Student: The target is a DNA-entry nuclease from Bacillaceae, possibly just one domain. Its site mixes aromatic and aliphatic side chains with acidic ones. How can a nanobody cover the greasy parts while satisfying the polar groups?

The target is: MNEPLQELLTEHIPIQYYDNGWMMYHPYFHPNHMKKYSDSDCEYLCKYYEIDGVELMSLALGRPPKSIVQKIHILKKNNLYEHYKNLNKHWL

The starting nanobody is: QVQLVESGGGLVQAGGSLRLSCAASGRPLIGFAVGWFRQAQGKEREFVATIIFFNGSTYYTNSVKGRFTISRDDATNTVYLQMNSLKPEDTAIYYCAAGPLSPDLDFTNEKDYNYWGQGTQVTVSS

This is the structural model for those sequences.
């Protein structure tokens, strides 16, 4: 049995991509789009962004890749990126 | 870098129940699909159930639908398999597995899972 996630999850709603390969908003893959990031979301994001990359992080947090990158930028600008990255434990 | 440890296996009479646990360490499982596979003596390992974290979707092989329930507890980084109405044909070594999410993930294909536990024996007697 071969059941890729996209075939199980859509009723023929196609996945669309920007030219750089990032997925555009898709209601199944990005259920948290436009919702506030919790402290747990920020900790996970900052700890694993460099390890996982934007595409895996997008799926893990349920938010489009553009939202992930924009949040990273904001956290760095506000001097919060290293704070969250160095928290000892905060599991979702 | 993810270590998975199963527990909860044992001997049980037909019609009974068991709850398997898969405790993960190293990092949170949020970015992974987590599933259970089983291997009966002399047979190939087969898919049993999986949970997809970001929307909570669960999938089961047909022979366990209605009897088995997969769940997770993010606070303890643990995935459970509640097995009810057990039958002798459920006898197998049960393995927990985790694989990184992607749109192309085939949750029934063991090759899409990167991390595996040691397995726990479940034996169902008549």
């Amino acid at each position: 049995m071969n059941e890729p996630l996209q075939e199980l999850l859509t009723e023929h709603i196609p996945i669309q991509y920007y030219d750089n390969g990032w997925m555009m908003y898709h209601p199944y893959f990005h259920p948290n789009h436009m919702k506030k990031y919790s402290d747990s979301d920020c900790e996970y994001l900052c700890k694993y962004y460099e390890i996982d990359g934007v595409e895996l992080m997008s799926l893990a947090l349920g938010r489009p890749p553009k939202s992930i990158v924009q949040k990273i930028h904001i956290l760095k600008k506000n001097n919060l990126y290293e704070h969250y990255k160095n928290l000892n434990k905060h599991w979702l | 870098q993810v270590q998975l440890v199963e527990s909860g296996g044992g001997l049980v009479q037909a019609g009974g129940s068991l709850r398997l646990s898969c405790a993960a360490s190293g990092r949170p499982l949020i970015g992974f699909a987590v599933g259970w596979f089983r291997q009966a003596q002399g047979k190939e390992r087969e898919f049993v159930a999986t949970i997809i974290f970001f929307n909570g979707s669960t999938y089961y092989t047909n022979s366990v639908k209605g009897r088995f329930t997969i769940s997770r507890d993010d606070a303890t980084n643990t995935v459970y398999l509640q097995m009810n109405s057990l039958k002798p044909e459920d006898t197998a070594i049960y393995y927990c597995a985790a694989g990184p999410l992607s749109p192309d993930l085939d949750f029934t294909n063991e090759k899409d899972y990167n991390y595996w536990g040691q397995g726990t024996q479940v034996t169902v007697s008549s």

Tutor: Structures and binding outcomes here are all computed, with interface quality standing in for measurement. Numbering is sequential, without an antibody scheme. Initially, CDR1 lies against target Y44, Y48 and W91, with binder R27 forming a salt bridge to target D52. CDR2 meets target Y28 and F29, while CDR3 reaches from target L56 and L59 to the N-terminus.

Student: Is I30L/F107Y expected to keep, gain or lose binding?

Tutor: It is likely to gain a lot, and becomes the running best. In CDR1, L30 retains the contact with target Y44 and adds A60, perhaps because leucine branches farther from the backbone. In CDR3, Y107 gives up phenylalanine's contacts with target E3 and L8. Neighbouring contacts also rearrange, so neither swap earns sole credit.

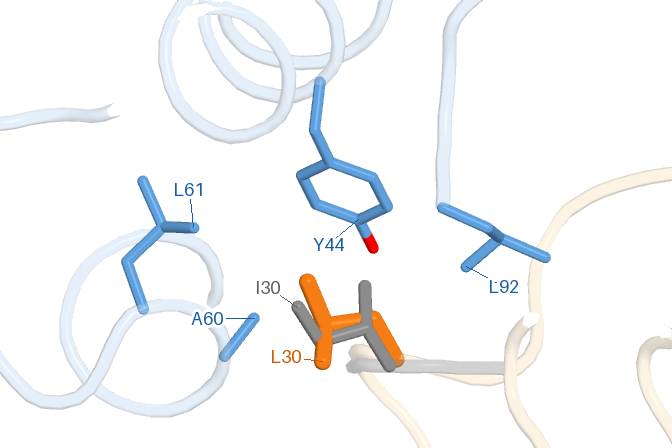
I30L near target Y44, A60 and L61, with the old side chain gray, the new orange and target residues blue. Dashes in these pictures mark polar contacts in a single prediction; only those that persist from model to model count as bonds in the text.

Student: Imagine adding F53L/F54L. How would affinity compare?

Tutor: Predicted affinity is much lower. CDR2 position 53 has no lasting target contact either way. F54 grazes target L59, A60 and G62, whereas L54 rests against target P31. These small differences do not explain the drop.

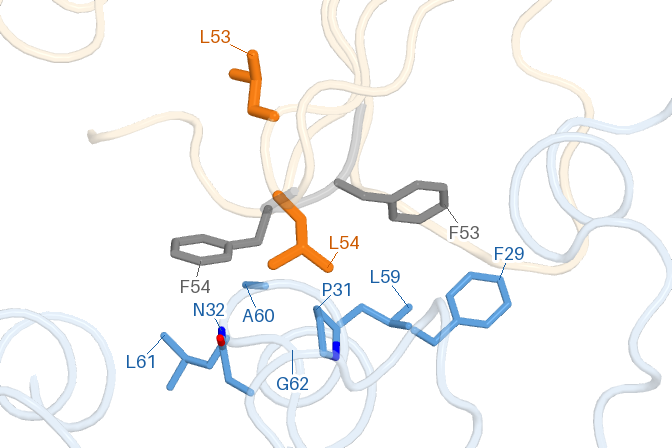
F53L/F54L near target P31, L59, A60 and G62.

Student: How would T108D change the interaction?

Tutor: It would weaken it greatly, the model suggests. Neither residue holds a contact from this CDR3 position, but the pose shifts and contacts with target N2, P4 and F29 disappear. The added charge may disturb a loop already carrying acids.

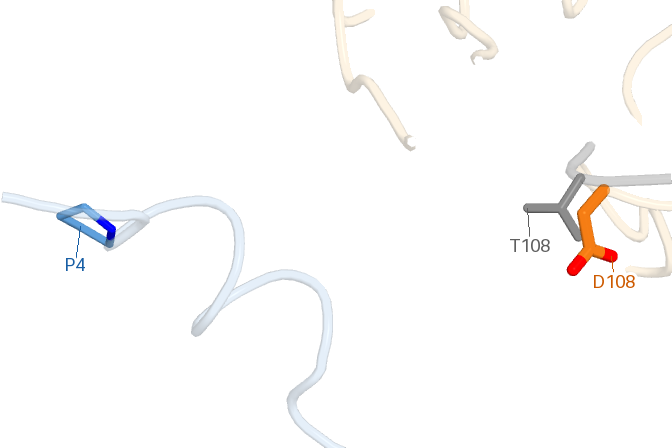
T108D near target P4.

Student: Can P28W out-bind the running best?

Tutor: No, it is predicted to fall far short. CDR1's P28 nestles against target Y44, Y48 and W91, while the variant has no reliable placement. Proline offers a compact surface to aromatic rings and restrains the backbone; tryptophan probably sacrifices both advantages.

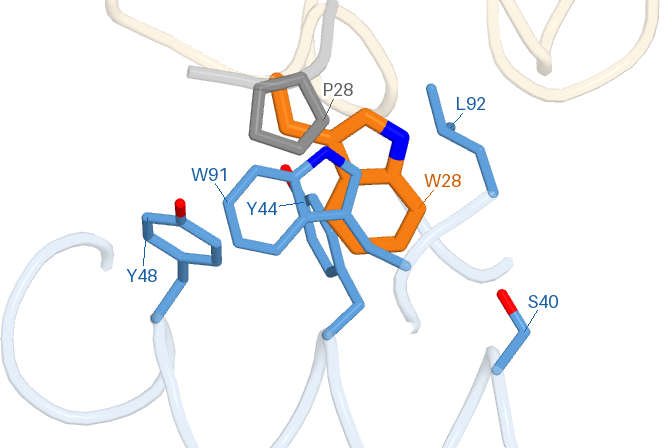
P28W, overlaid on the earlier pose, with target Y44, Y48 and W91.

Student: What is the expected effect of L101N?

Tutor: It is expected to diminish binding sharply. CDR3's L101 lies against target L59, and with asparagine the model cannot settle on a complex. A polar amide is presumably a poor partner for that hydrocarbon.

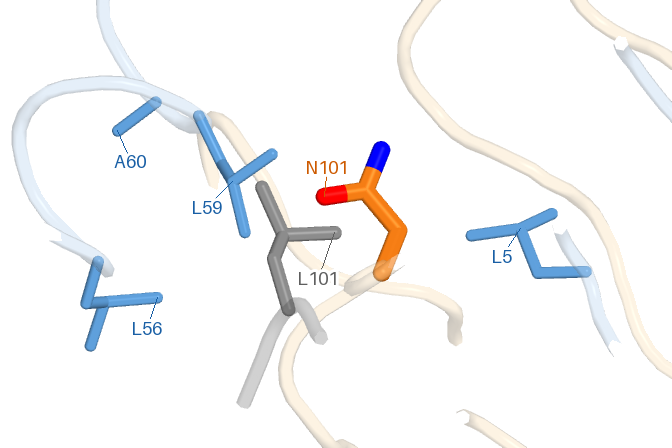
L101N near target L56, L59 and A60.

Student: Does P103E make the binder stick better?

Tutor: No, modelled binding is much worse. CDR3's P103 covers target M23 and F29. Glutamate keeps M23 and hydrogen-bonds to target Y17, but loses F29, and binder D106 leaves target P4. The new bond may not repay putting a charge on a greasy patch and loosening the loop.

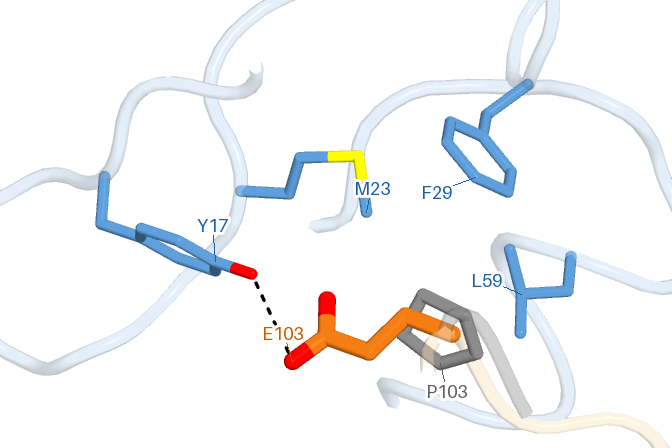
P103E with target Y17, M23 and F29.

Student: Should G31L/S57D keep, gain or lose binding?

Tutor: It is predicted to lose heavily. CDR1's G31 makes a backbone hydrogen bond to target Y44, and CDR2's S57 brushes target L5 and Y28. The variant has no dependable pose. Leucine's bulk or aspartate's charge could be responsible.

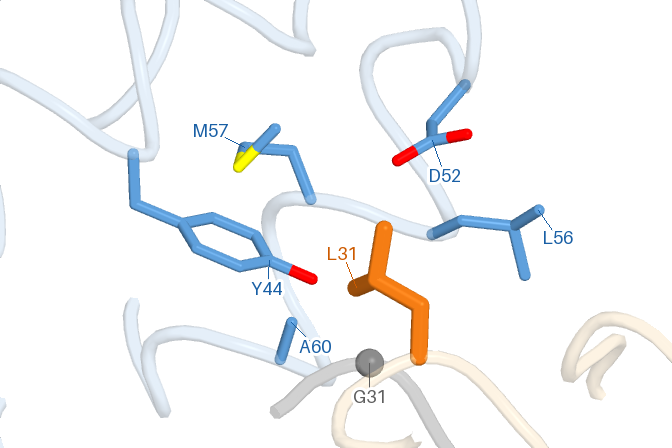
G31L near target Y44, D52 and L56.

Student: Suppose the only difference is P28Y/G31S. How does affinity compare?

Tutor: Computed affinity is far lower, with no trustworthy pose. Both swaps alter residues that meet target Y44. A large ring at binder position 28 may again fit poorly, though serine could contribute.

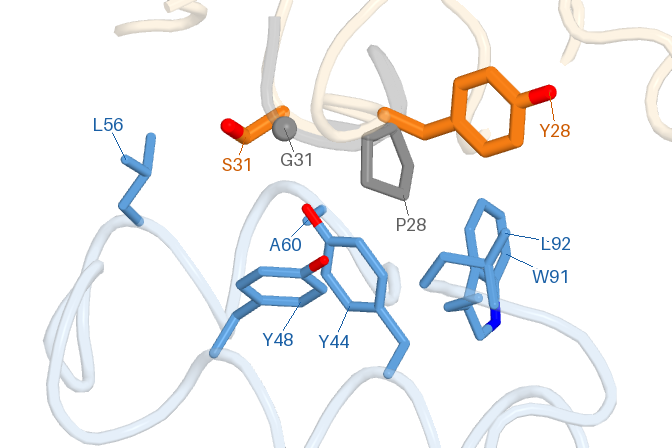
P28Y/G31S near target Y44, Y48 and W91.

Student: What would Y59W/Y107W do to the interaction?

Tutor: It would weaken it substantially, by prediction. Binder Y59, in CDR2, hydrogen-bonds to target N2 and touches P4 and L5. W59 keeps only L5, which W107 merely skims, and binder D106 loses target P4. Tyrosine's hydroxyl and fit may matter more than extra aromatic area.

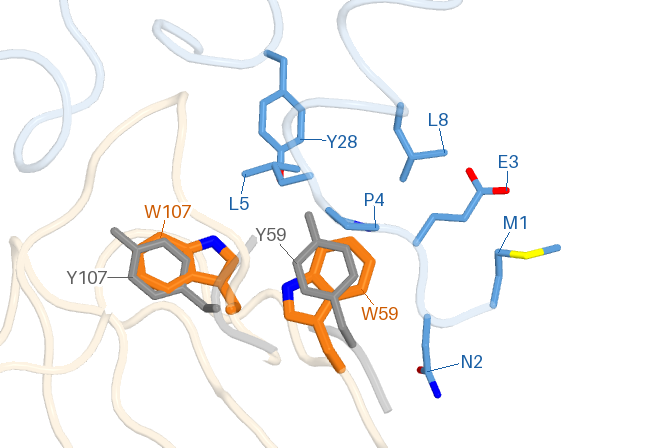
Y59W/Y107W near target N2, P4 and L5.

Student: Can P100K out-bind the running best?

Tutor: Yes, the prediction says it can, so it is carried forward. Both residues at this CDR3 position lean on target L56, which lysine can do with its hydrocarbon stem. Binder L30 also gains target W91. No new salt bridge appears, so a subtle adjustment of fit is one possible reason.

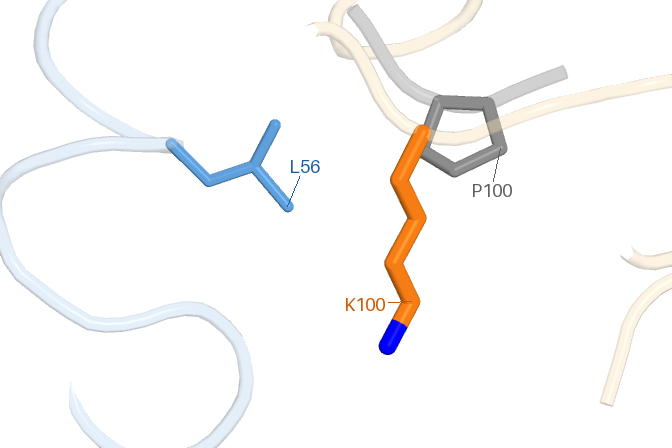
P100K beside target L56.

Student: What effect is expected from L30V/G31Q?

Tutor: Greatly diminished binding is expected. Binder L30 spans target Y44, A60 and W91, and G31 bonds to Y44, but the variant cannot be placed reliably. Valine may be too short, or glutamine too bulky.

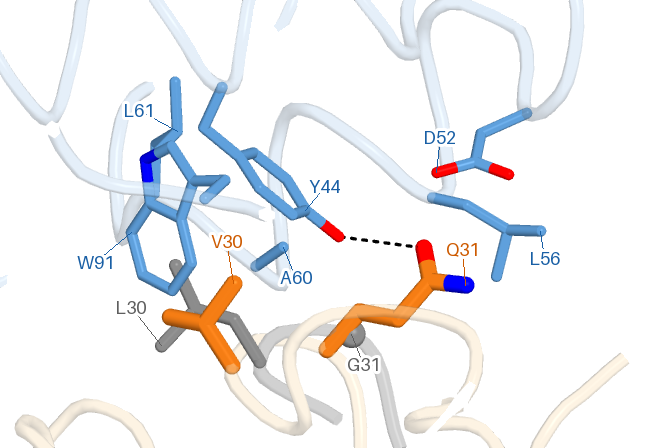
L30V/G31Q near target Y44, A60 and W91.

Student: Does I52V/N55S improve the grip?

Tutor: No, predicted binding is worse. Both original CDR2 residues graze target Y28. V52 meets target L5 instead, and S55 has no lasting partner. Target F29 trades binder P103 for F54, which may be a poor exchange.

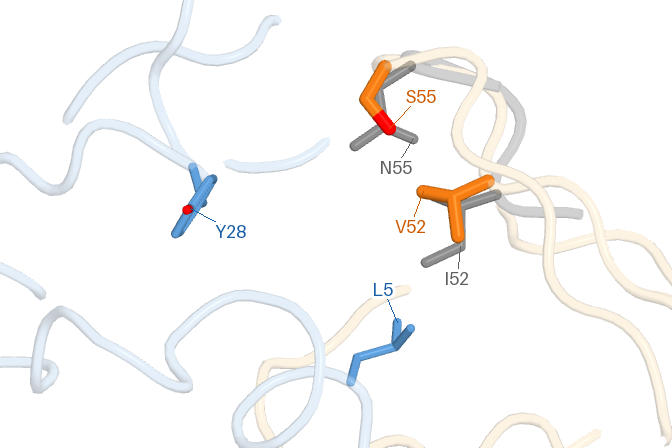
I52V/N55S near target L5 and Y28.

Student: Is G31V likely to keep, gain or lose binding?

Tutor: It is likely to lose a great deal. The backbone bond to target Y44 gives way to contact with target D52, an awkward neighbour for greasy valine. Binder R27 also leaves target Y48, and binder F54 leaves target P31, suggesting that the disturbance spreads.

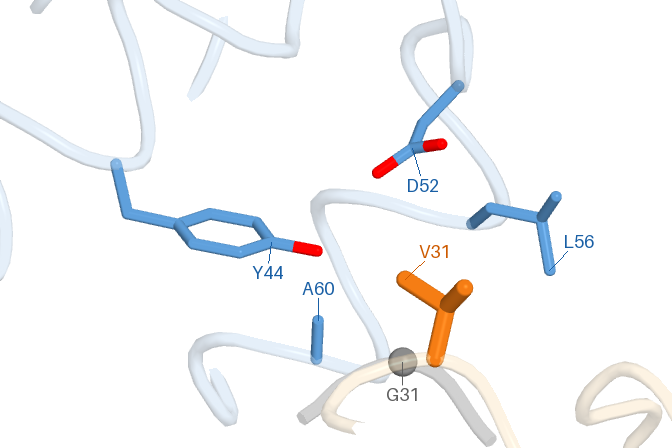
G31V with target Y44, D52 and L56.

Student: Picture the running best with G31P/F54S. How does affinity compare?

Tutor: Predicted affinity is higher, and both swaps stay. Binder P31 trades the bond to target Y44 for nonpolar contact with L56. S54 sits against target A60, where phenylalanine met target P31 and G62. So that hydrogen bond is dispensable here. Proline may fix a useful loop shape, but its contribution cannot be separated from serine's.

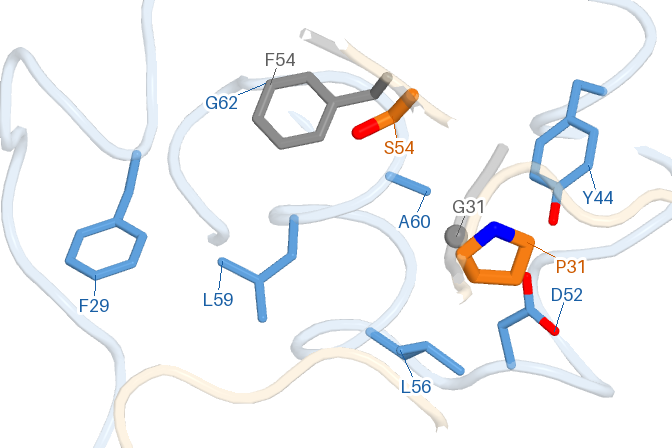
G31P/F54S near target Y44, L56 and A60.

Student: How would G26F/P28I alter the interaction?

Tutor: It would weaken it severely in the prediction, leaving no credible pose. CDR1's G26 has no stable target contact, but glycine may permit a turn that phenylalanine resists. The proline against the target's aromatic rings goes too.

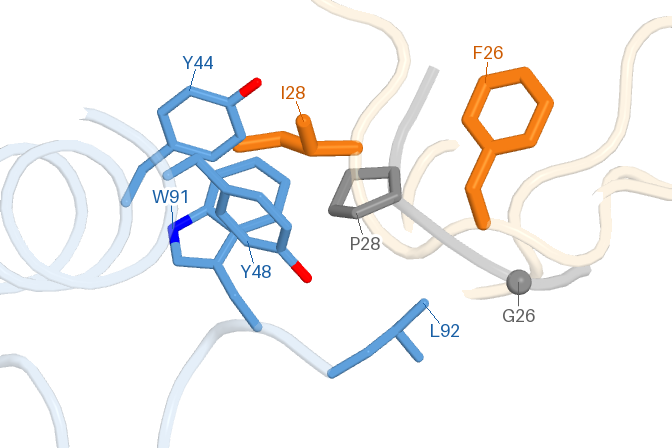
G26F/P28I, overlaid on the earlier pose, with target Y44, Y48 and W91.

Student: Can P28I/S57P out-bind the running best?

Tutor: No, it is predicted to fall short. I28 keeps all three aromatic partners and adds target L92, while position 57 goes from brushing target E3 to resting on Y28. However, the pose shifts: binder R27 loses target Y44 and Y48, and K100 loses target L56. The new contacts apparently do not compensate.

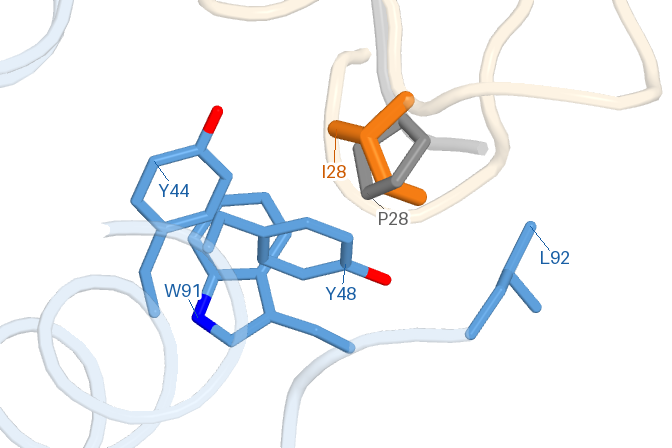
P28I with target Y44, Y48, W91 and L92.

Student: Which design is best overall?

Tutor: The one carrying I30L/G31P/F54S/P100K/F107Y, predicted to bind far better than the start, with a confidently modelled interface.

Its sequence is: QVQLVESGGGLVQAGGSLRLSCAASGRPLLPFAVGWFRQAQGKEREFVATIIFSNGSTYYTNSVKGRFTISRDDATNTVYLQMNSLKPEDTAIYYCAAGKLSPDLDYTNEKDYNYWGQGTQVTVSS

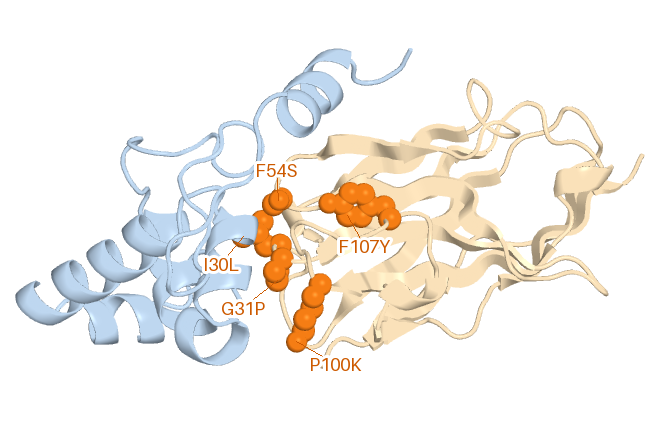
The final complex, target pale blue and binder pale orange, with changed side chains as orange spheres.

Student: What does this target want from a binder?

Tutor: The predictions favor close nonpolar packing with well-placed polar groups. In CDR1, that means R27 pairing with target D52 and hydrogen-bonding to Y44, compact P28 against target Y44, Y48 and W91, and L30 bridging target Y44, A60 and W91. Binder P31 on target L56 and small S54 on target A60 are supported as a pair. In CDR3, they favor K100 against target L56, hydrophobic L101 on target L59, and P103 over target M23 and F29.

They disfavor larger residues at binder position 28, valine at 31, asparagine at 101, and acids at 103 or 108. Leucine, serine and glutamine at 31 are also suspect, though seen only alongside other swaps. Above all, they discourage adding a contact at the cost of those already holding the loops in place.